The starting design was a 117-residue nanobody modelled against a PadR family transcriptional regulator from Bacillota.

Starting nanobody: QLQLVESGGGLVQAGGSMRLSCAASGFSIDGYAGWHRQAPGKQRELVAKIIGSTTTYDDSVKGRFTISRDNTKNTVYLQMNSLKVEDTAVYYCAAPGPDDGDEYAYWGQGTQVTVSS

Target sequence: MPKKSIYFKFDMLILSLLKQRDCCGYEITNSIKELSDGVIDIKEGSLYPSLYKMVDKGYISSKDEYVNRKLRVYYHIEDAGKEYLEQLIKEYLL

Predicted structure:
């Protein structure tokens, strides 16, 4: 747990994962849940509005990919998103 | 009942224009909606999508097609200009479901667009 009393933002976790690789929403929530030993379980009602807002701000982009003959939505971090992530990390550490 | 209904398709000559409409009922399309198309013998492909106010287009339609949304009518539009024979396809409106935003859970029945030379 961070010691600075700064409220933890799901956007920081989401963008950190996307900086490593493109992910669909399920991969994002599953990875965060696994890495936090089940403590952080981002629900669909929070996840997708956050993703859509970050797309609208230009922090991430979406693309459709065929996986097992089904179209799935994947997200990719953009340069503006990397800058936003750096700002979130700085705010977290203060 | 949750559904998407397309309208506006038909026959048009090359170089012409056409506007497609997609009305949603039972859920809001104010987040994410898109248009896909499928030509005979080909896979369904993304044409355009809108997320919030951000629009994305397939390269084959950039500069010719415009996606827009009217939240007061819960409707998404596709304005198609400078139509080519290659644009001939069934056009589908699609949106992700509220419980699984990774897949297009809702699809319309499709509207045929035929571009003749």
């Amino acid at each position: 747990m961070p010691k600075k009393s700064i409220y933890f933002k799901f956007d920081m976790l989401i963008l950190s994962l996307l900086k490593q690789r493109d992910c669909c929403g399920y991969e994002i929530t599953n990875s965060i849940k696994e890495l936090s030993d089940g403590v952080i379980d981002i629900k669909e009602g929070s996840l997708y509005p956050s993703l859509y807002k970050m797309v609208d701000k230009g922090y991430i982009s979406s693309k459709d990919e065929y996986v097992n003959r089904k179209l799935r939505v994947y997200y990719h971090i953009e340069d503006a998103g990397k800058e936003y992530l750096e700002q979130l990390i700085k705010e977290y550490l203060l | 009942q949750l559904q998407l209904v397309e309208s506006g398709g038909g026959l048009v000559q090359a170089g012409g224009s056409m506007r497609l409409s997609c009305a949603a009922s039972g859920f809001s399309i104010d987040g994410y909606a898109g248009w896909h198309r499928q030509a005979p013998g080909k896979q369904r492909e993304l044409v355009a999508k809108i997320i919030g106010s951000t629009t994305t287009y397939d390269d084959s339609v950039k500069g010719r097609f415009t996606i827009s949304r009217d939240n007061t009518k819960n409707t998404v539009y596709l304005q198609m200009n400078s139509l080519k024979v290659e644009d001939t396809a069934v056009y589908y409106c699609a949106a992700p479901g509220p419980d699984d935003g990774d897949e297009y859970a809702y699809w319309g029945q499709g509207t045929q667009v035929t571009v003749s030379s």

In the nanobody's CDR3, Asp102 hydrogen-bonded to the target's backbone and paired with target Arg72, Glu103 formed a salt bridge with target Lys70, and Tyr104 lay across the target's strands. Tyr32 of CDR1 rested on target Tyr52 and Val73. CDR2 met the target helix carrying Tyr52, Val55 and Asp56, and extended Lys49 to target Ser62 and Asp64. Framework residues Gln43 and Arg44 touched target Tyr66.

All structures here were computer models, and their binding effects were predicted rather than measured. Each edit was made to the current lead, the best nanobody up to that point.

## Mutant 1: Ala105 to Ser

Changing Ala105 to Ser in CDR3 was predicted to be harmless, though no improvement. Neither residue kept a steady contact with the target, so the added hydroxyl had no evident partner there. The starting design remained the current lead.

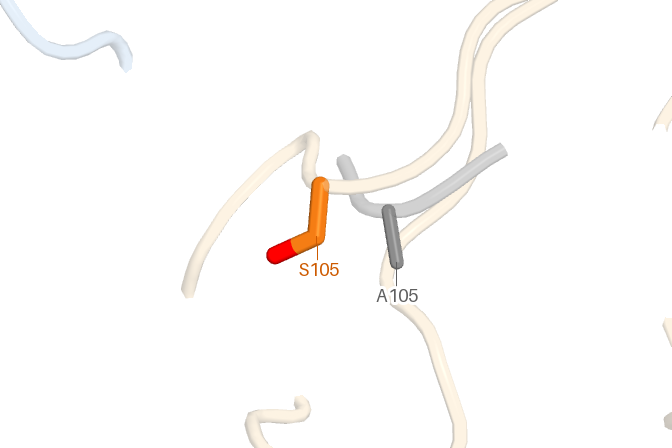
Ala105 to Ser, with no target residue near enough to draw; close-ups show the old side chain in gray, the new in orange and any target residues in blue. Each close-up shows one of several predicted models, with close polar atoms joined by dashes; some don't hold up in repeat predictions, and the text doesn't count them.

## Mutant 2: Asp102 to Met

The modelled interaction got weaker on changing Asp102 to Met in CDR3. Aspartate had hydrogen-bonded to target Tyr48 and the backbones of target Gly25, Tyr26 and Val73, besides pairing with target Arg72. Methionine gave up these bonds, instead lying against target Gly25, Tyr26 and Glu44 and bonding to the last through its backbone. Nanobody His36 and Trp107 also reached target Leu71, but the new contacts apparently could not replace the polar network.

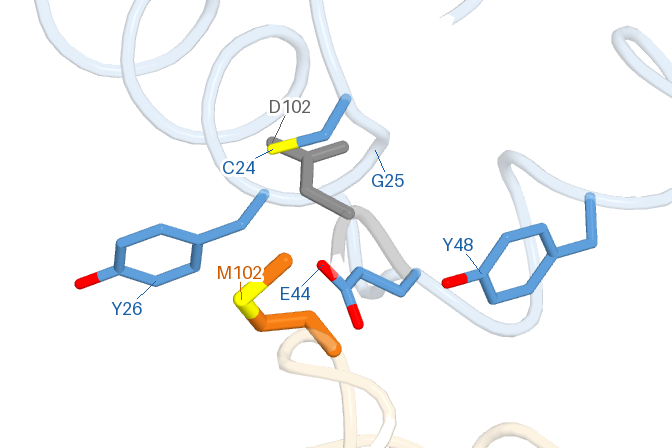
Asp102 to Met, with the old binder laid onto the new pose beside target Cys24, Gly25, Tyr26, Glu44 and Tyr48.

## Mutant 3: Tyr32 to Gly

Tyr32 to Gly, in CDR1, was expected to reduce affinity sharply. The ring had covered target Tyr52 and Val73, and without it the nanobody could not be placed reliably. Glycine removes the side chain and loosens the backbone, and either effect may have contributed.

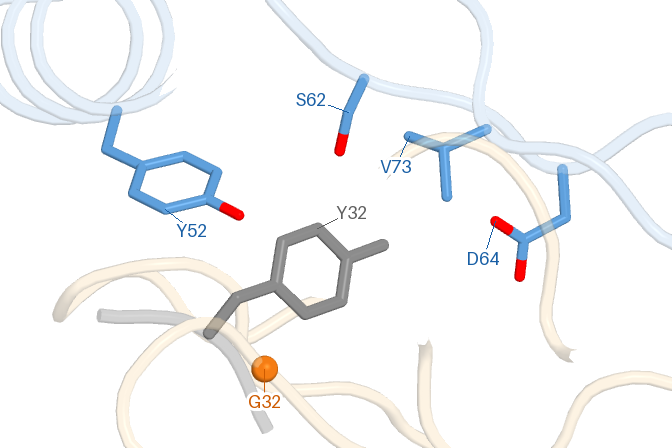
Tyr32 to Gly, with target Tyr52, Ser62, Asp64 and Val73.

## Mutant 4: Tyr104 to Phe

The CDR3 edit Tyr104 to Phe was predicted to be harmful. Phenylalanine stayed against target Leu71 and Val73 and added a backbone hydrogen bond with that leucine, but lost tyrosine's hydrogen bond and packing with target Asp64. Since the two residues differ only by a hydroxyl, that group's bond to the carboxylate probably mattered.

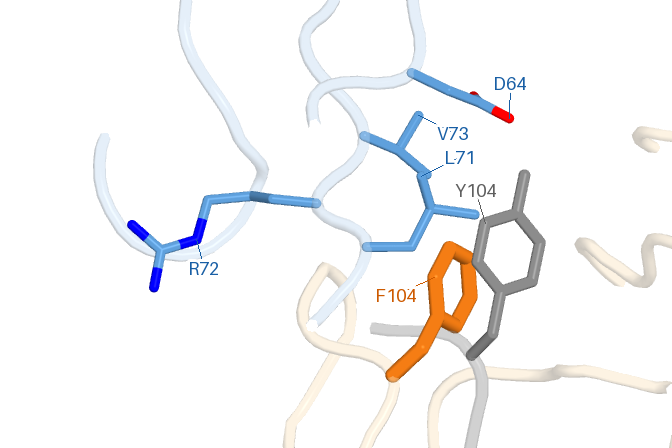
Tyr104 to Phe beside target Asp64, Leu71, Arg72 and Val73.

## Mutant 5: Ile51 to Tyr

Changing Ile51 to Tyr in CDR2 weakened the modelled interaction. Isoleucine had sat against Tyr52 and Val55 on the target helix. A bulky ring with a polar tip may have been hard to accommodate on this largely nonpolar patch, but the mutant gave no dependable pose to confirm that.

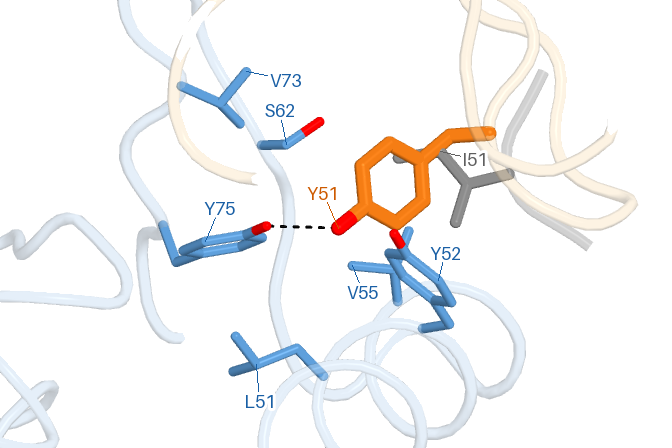
Ile51 to Tyr among target Leu51, Tyr52, Val55, Ser62, Val73 and Tyr75.

## Mutant 6: Ile51 to Thr

With Ile51 to Thr, predicted affinity stayed about the same. The smaller threonine held on to target Val55 but lost target Tyr52. Elsewhere, nanobody Asp100 paired with target Arg72, while nanobody Tyr104 and Trp107 gained contacts with target Leu71, possibly offsetting the loss. The edit was not kept.

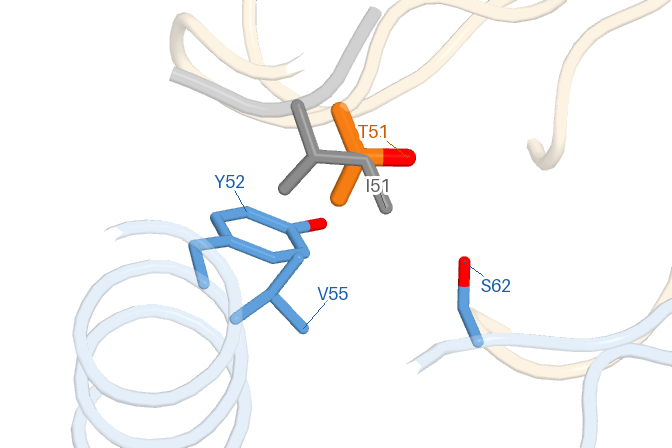
Ile51 to Thr, with target Tyr52, Val55 and Ser62.

## Mutant 7: Gly101 to Pro

Gly101 to Pro, in CDR3, was expected to enhance affinity. Glycine had only grazed target Tyr48, Tyr52 and Val73, whereas proline settled against target Glu44 and Tyr48. Nanobody Asp100 gained a salt bridge with target Arg72, nanobody Glu103 gave up its bridge to target Lys70 and leaned on that arginine, and nanobody Tyr104 made a backbone hydrogen bond with target Leu71.

Proline adds nonpolar surface and restricts the backbone, so it may have both filled space and steadied the loop. This mutant became the current lead.

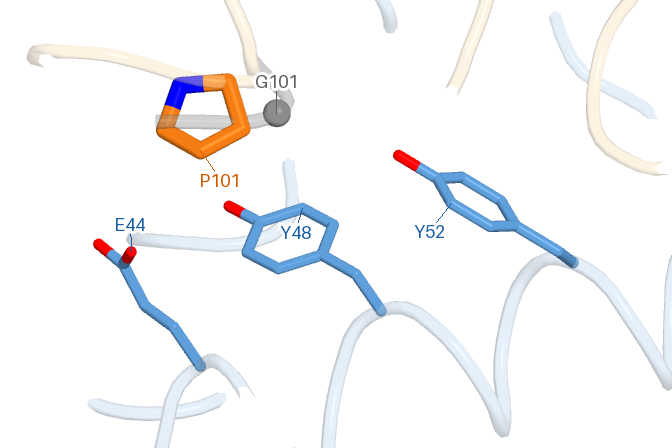
Gly101 to Pro beside target Glu44, Tyr48 and Tyr52.

## Mutant 8: Glu103 to Tyr

Against the new lead, Glu103 to Tyr was predicted to be harmful. Both side chains lay along target Lys70 and Arg72, but tyrosine offered the arginine a hydrogen bond in place of a salt bridge. Nanobody Asp100 and Asp102 lost their bridges to it as well, suggesting that the acidic residues of CDR3 worked as a group.

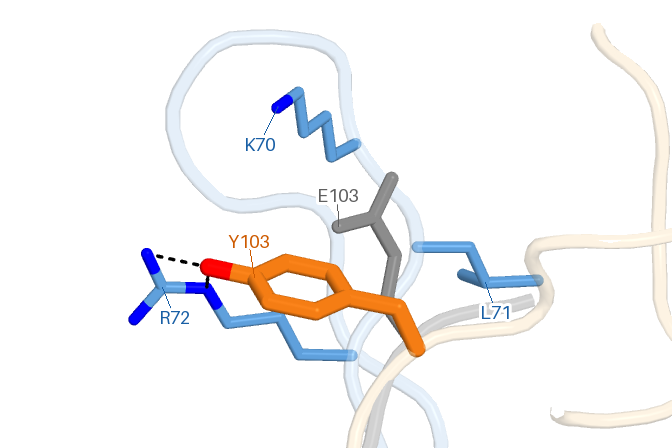
Glu103 to Tyr, with target Lys70, Leu71 and Arg72.

## Mutant 9: Asp102 to Thr

The modelled interaction became much weaker with Asp102 to Thr. Aspartate's network gave way to glancing contact with target Tyr26 and Arg72. Nanobody Asp100 also lost its salt bridge and nanobody Tyr104 its backbone bond, although nanobody Ile51 regained contact with target Val55. Neutral, branched threonine was probably a poor substitute for a carboxylate, which suits both an arginine and the exposed backbone at the start of a helix.

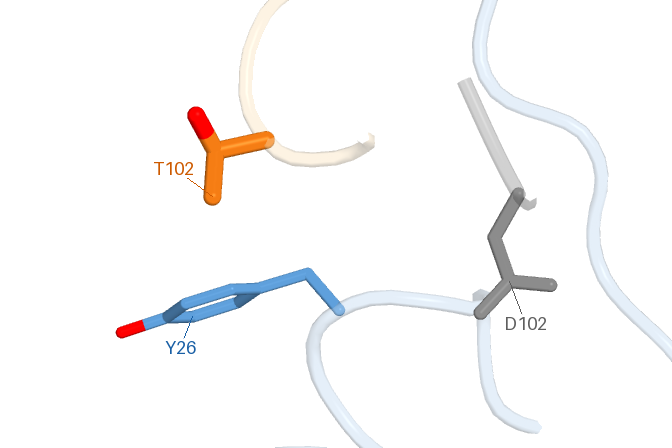
Asp102 to Thr near target Tyr26, with the old binder laid onto the new pose.

## Mutant 10: Ser53 to Val

Ser53 to Val, in CDR2, was predicted to be neutral and was not carried forward. Valine replaced serine's side-chain hydrogen bond to target Asp56 with packing, while the backbone bond to that residue survived. The hydroxyl therefore seemed dispensable.

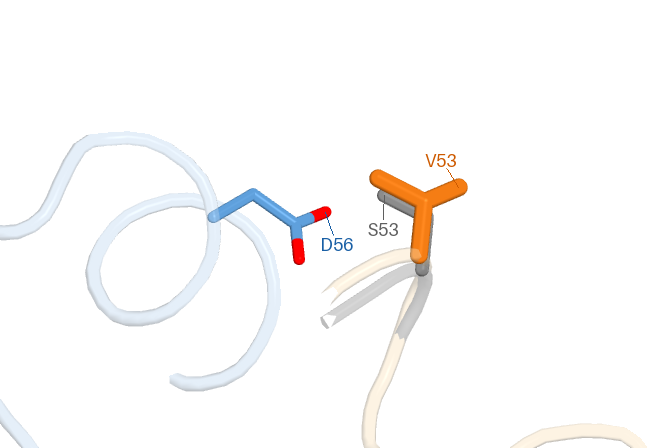
Ser53 to Val next to target Asp56.

## Mutant 11: Asp100 to Asn

Changing Asp100 to Asn in CDR3 was expected to reduce affinity. Aspartate had paired with target Arg72, but asparagine found no lasting contact, and nanobody Asp102 lost its bridge to the same arginine. Because asparagine keeps roughly the same shape, the missing charge was the likely cause.

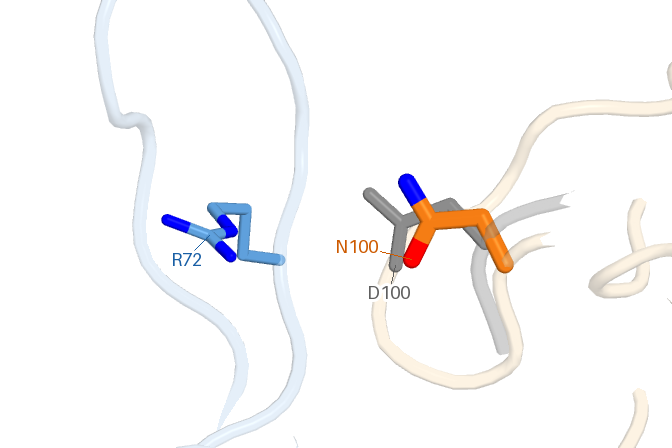
Asp100 to Asn, with target Arg72.

## Mutant 12: Gly31 to Ala

The modelled interaction got stronger with Gly31 to Ala in CDR1. Where glycine had only brushed target Tyr52, alanine packed against it, plausibly filling a small gap with its methyl group.

The wider interface shifted too. Nanobody His36 hydrogen-bonded to target Asp64, and nanobody Gln43 and Arg44 renewed their contacts with target Tyr66. In exchange, nanobody Lys49 and Tyr104 lost their bonds to the target backbone, and nanobody Pro101 left target Glu44. The current lead now carried Ala31 and Pro101.

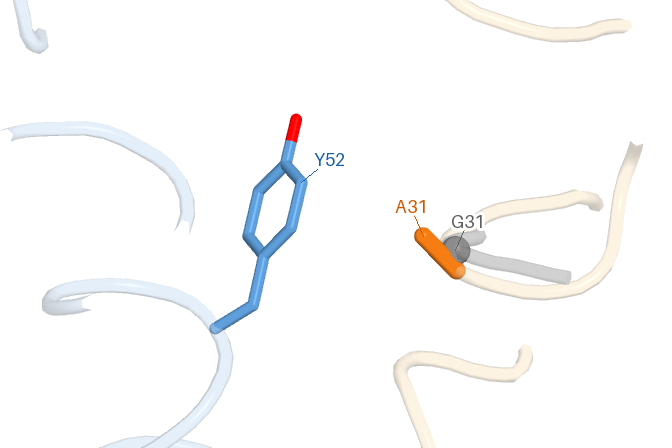
Gly31 to Ala beside target Tyr52, with the old binder laid onto the new pose.

## Mutant 13: Asp99 to Arg

Asp99 to Arg left predicted affinity essentially unchanged. Either residue made only marginal contact with target Glu44, and nanobody Thr54 lost a bond to the backbone of target Val55 at no clear cost. This CDR3 position probably tolerated charge reversal because it lay at the edge of the interface. The lead kept Asp99.

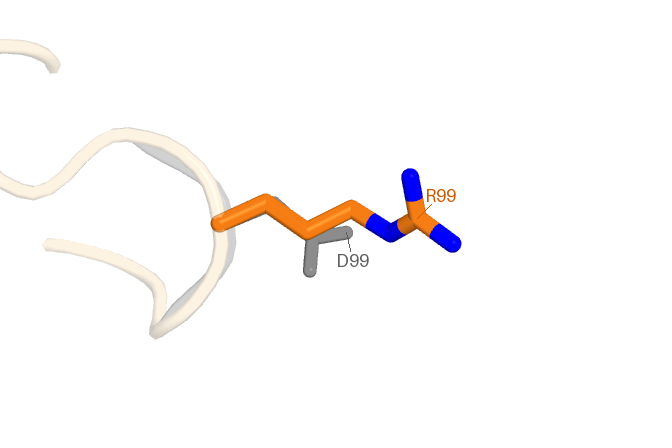
Asp99 to Arg, with no target residue close enough to be shown.

## Mutant 14: Ala105 to Ser

Made again, now alongside Ala31 and Pro101, Ala105 to Ser was predicted to be very harmful. As before, neither residue engaged the target steadily, so the contacts did not explain the result. An edit that looks neutral in one design cannot be assumed neutral in the next.

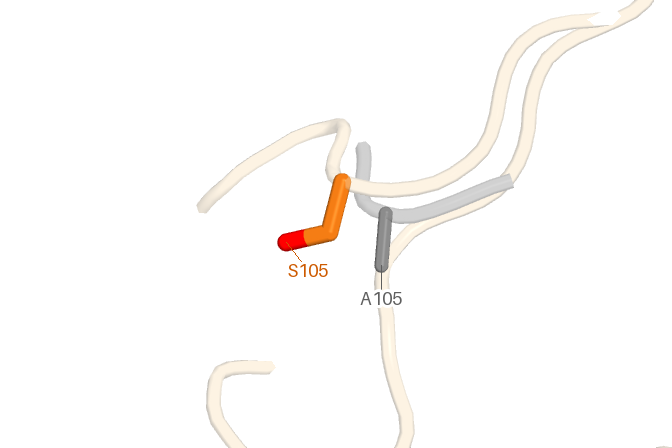
Ala105 to Ser, with no target residue within drawing range.

## Mutant 15: Ile51 to Phe

Ile51 to Phe was predicted to be helpful. Phenylalanine kept isoleucine's contacts with target Tyr52 and Val55 and reached Ser62 and Tyr75 on the target's strands. Nanobody Lys49 and Tyr104 recovered their bonds to the target backbone, and the lysine also pressed against target Asp64. Meanwhile, nanobody Tyr32, His36 and Gln43 lost contacts with target Tyr52, Asp64 and Tyr66, respectively.

The ring seemed to fill the space between helix and strands more fully. Tyrosine's earlier setback might reflect the cost of burying its hydroxyl, but it was tried in a different lead, so the comparison was imperfect. Phe51 joined the current lead.

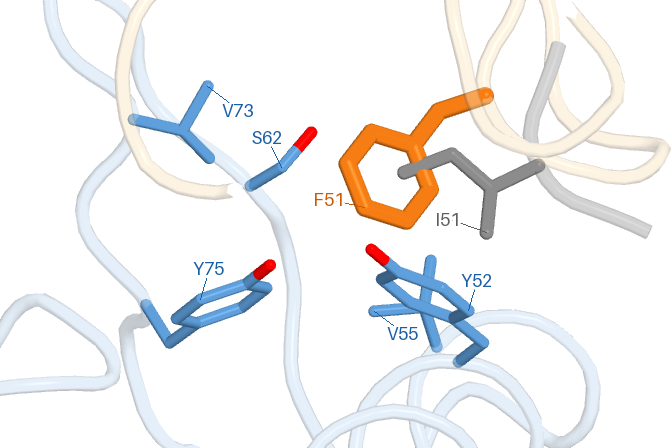
Ile51 to Phe among target Tyr52, Val55, Ser62, Val73 and Tyr75.

## Mutant 16: Tyr104 to Glu

A large drop in affinity was expected from Tyr104 to Glu. Tyrosine had spanned target Asp64, Leu71 and Val73, and the mutant yielded no trustworthy pose. Glutamate would remove the ring and bring a negative charge near the target's aspartate, both plausible penalties.

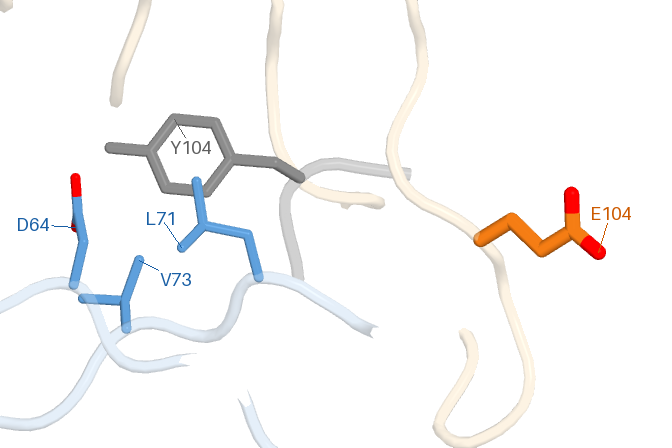
Tyr104 to Glu, laid onto the earlier design's pose, with target Asp64, Leu71 and Val73.

## Mutant 17: Ser53 to Asn

The modelled interaction was about as strong after changing Ser53 to Asn. Both residues bonded to target Asp56 through their backbone. As with valine, the side chain appeared to matter little, and the lead retained serine.

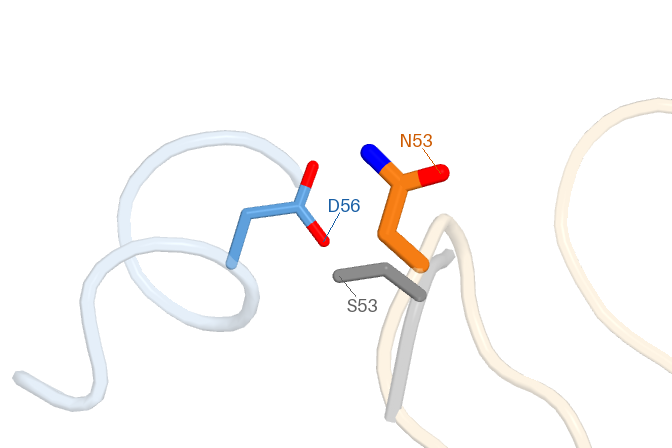
Ser53 to Asn beside target Asp56.

## Mutant 18: Tyr104 to Thr

Tyr104 to Thr was expected to reduce affinity greatly. No reliable binding arrangement emerged. Threonine has a hydroxyl, but was probably too short to carry it to target Asp64 or to cover target Leu71 and Val73 as the ring had.

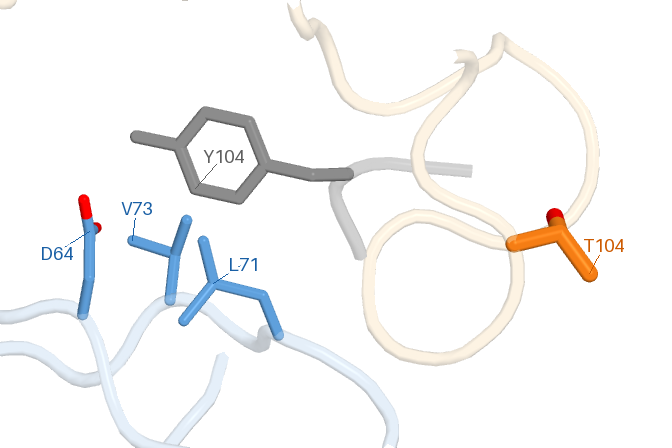
Tyr104 to Thr, laid onto the earlier design's pose, with target Asp64, Leu71 and Val73.

## The resulting design

The best design combined Gly31 to Ala, Ile51 to Phe and Gly101 to Pro. Its interface was modelled with confidence, and it was predicted to bind far better than the starting nanobody.

Final sequence: QLQLVESGGGLVQAGGSMRLSCAASGFSIDAYAGWHRQAPGKQRELVAKIFGSTTTYDDSVKGRFTISRDNTKNTVYLQMNSLKVEDTAVYYCAAPGPDDPDEYAYWGQGTQVTVSS

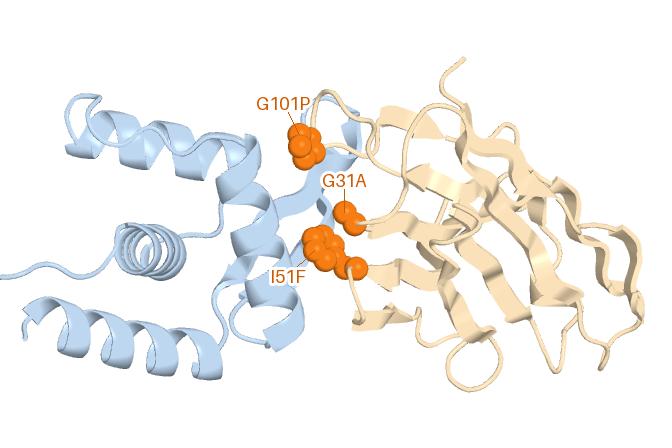
The whole final complex, with the target in pale blue, the binder in pale orange and the side chains that differ from the start as orange spheres.

## What the predictions favored

The predictions favored an acidic CDR3 around target Arg72. Nanobody Asp102 appeared central, tying that arginine to the start of a target helix, with nanobody Asp100 and Glu103 in support. Binder position 104 did best with tyrosine, which supplied a ring for target Leu71 and Val73 and a hydroxyl for target Asp64. Nanobody Tyr32 also seemed important, though only glycine was tried in its place.

The predicted gains came with added nonpolar packing: alanine at binder position 31 against target Tyr52, proline at 101 against target Tyr48, and phenylalanine at 51 between the target's helix and strands. Binder positions 53 and 99 tolerated the substitutions tried but gained nothing.

By these predictions, a binder should avoid neutralizing positions 100, 102 or 103, removing the rings at 32 or 104, or dropping the hydroxyl at 104. Tyrosine at 51 and serine at 105 also called for caution, the latter despite having no steady contact with the target.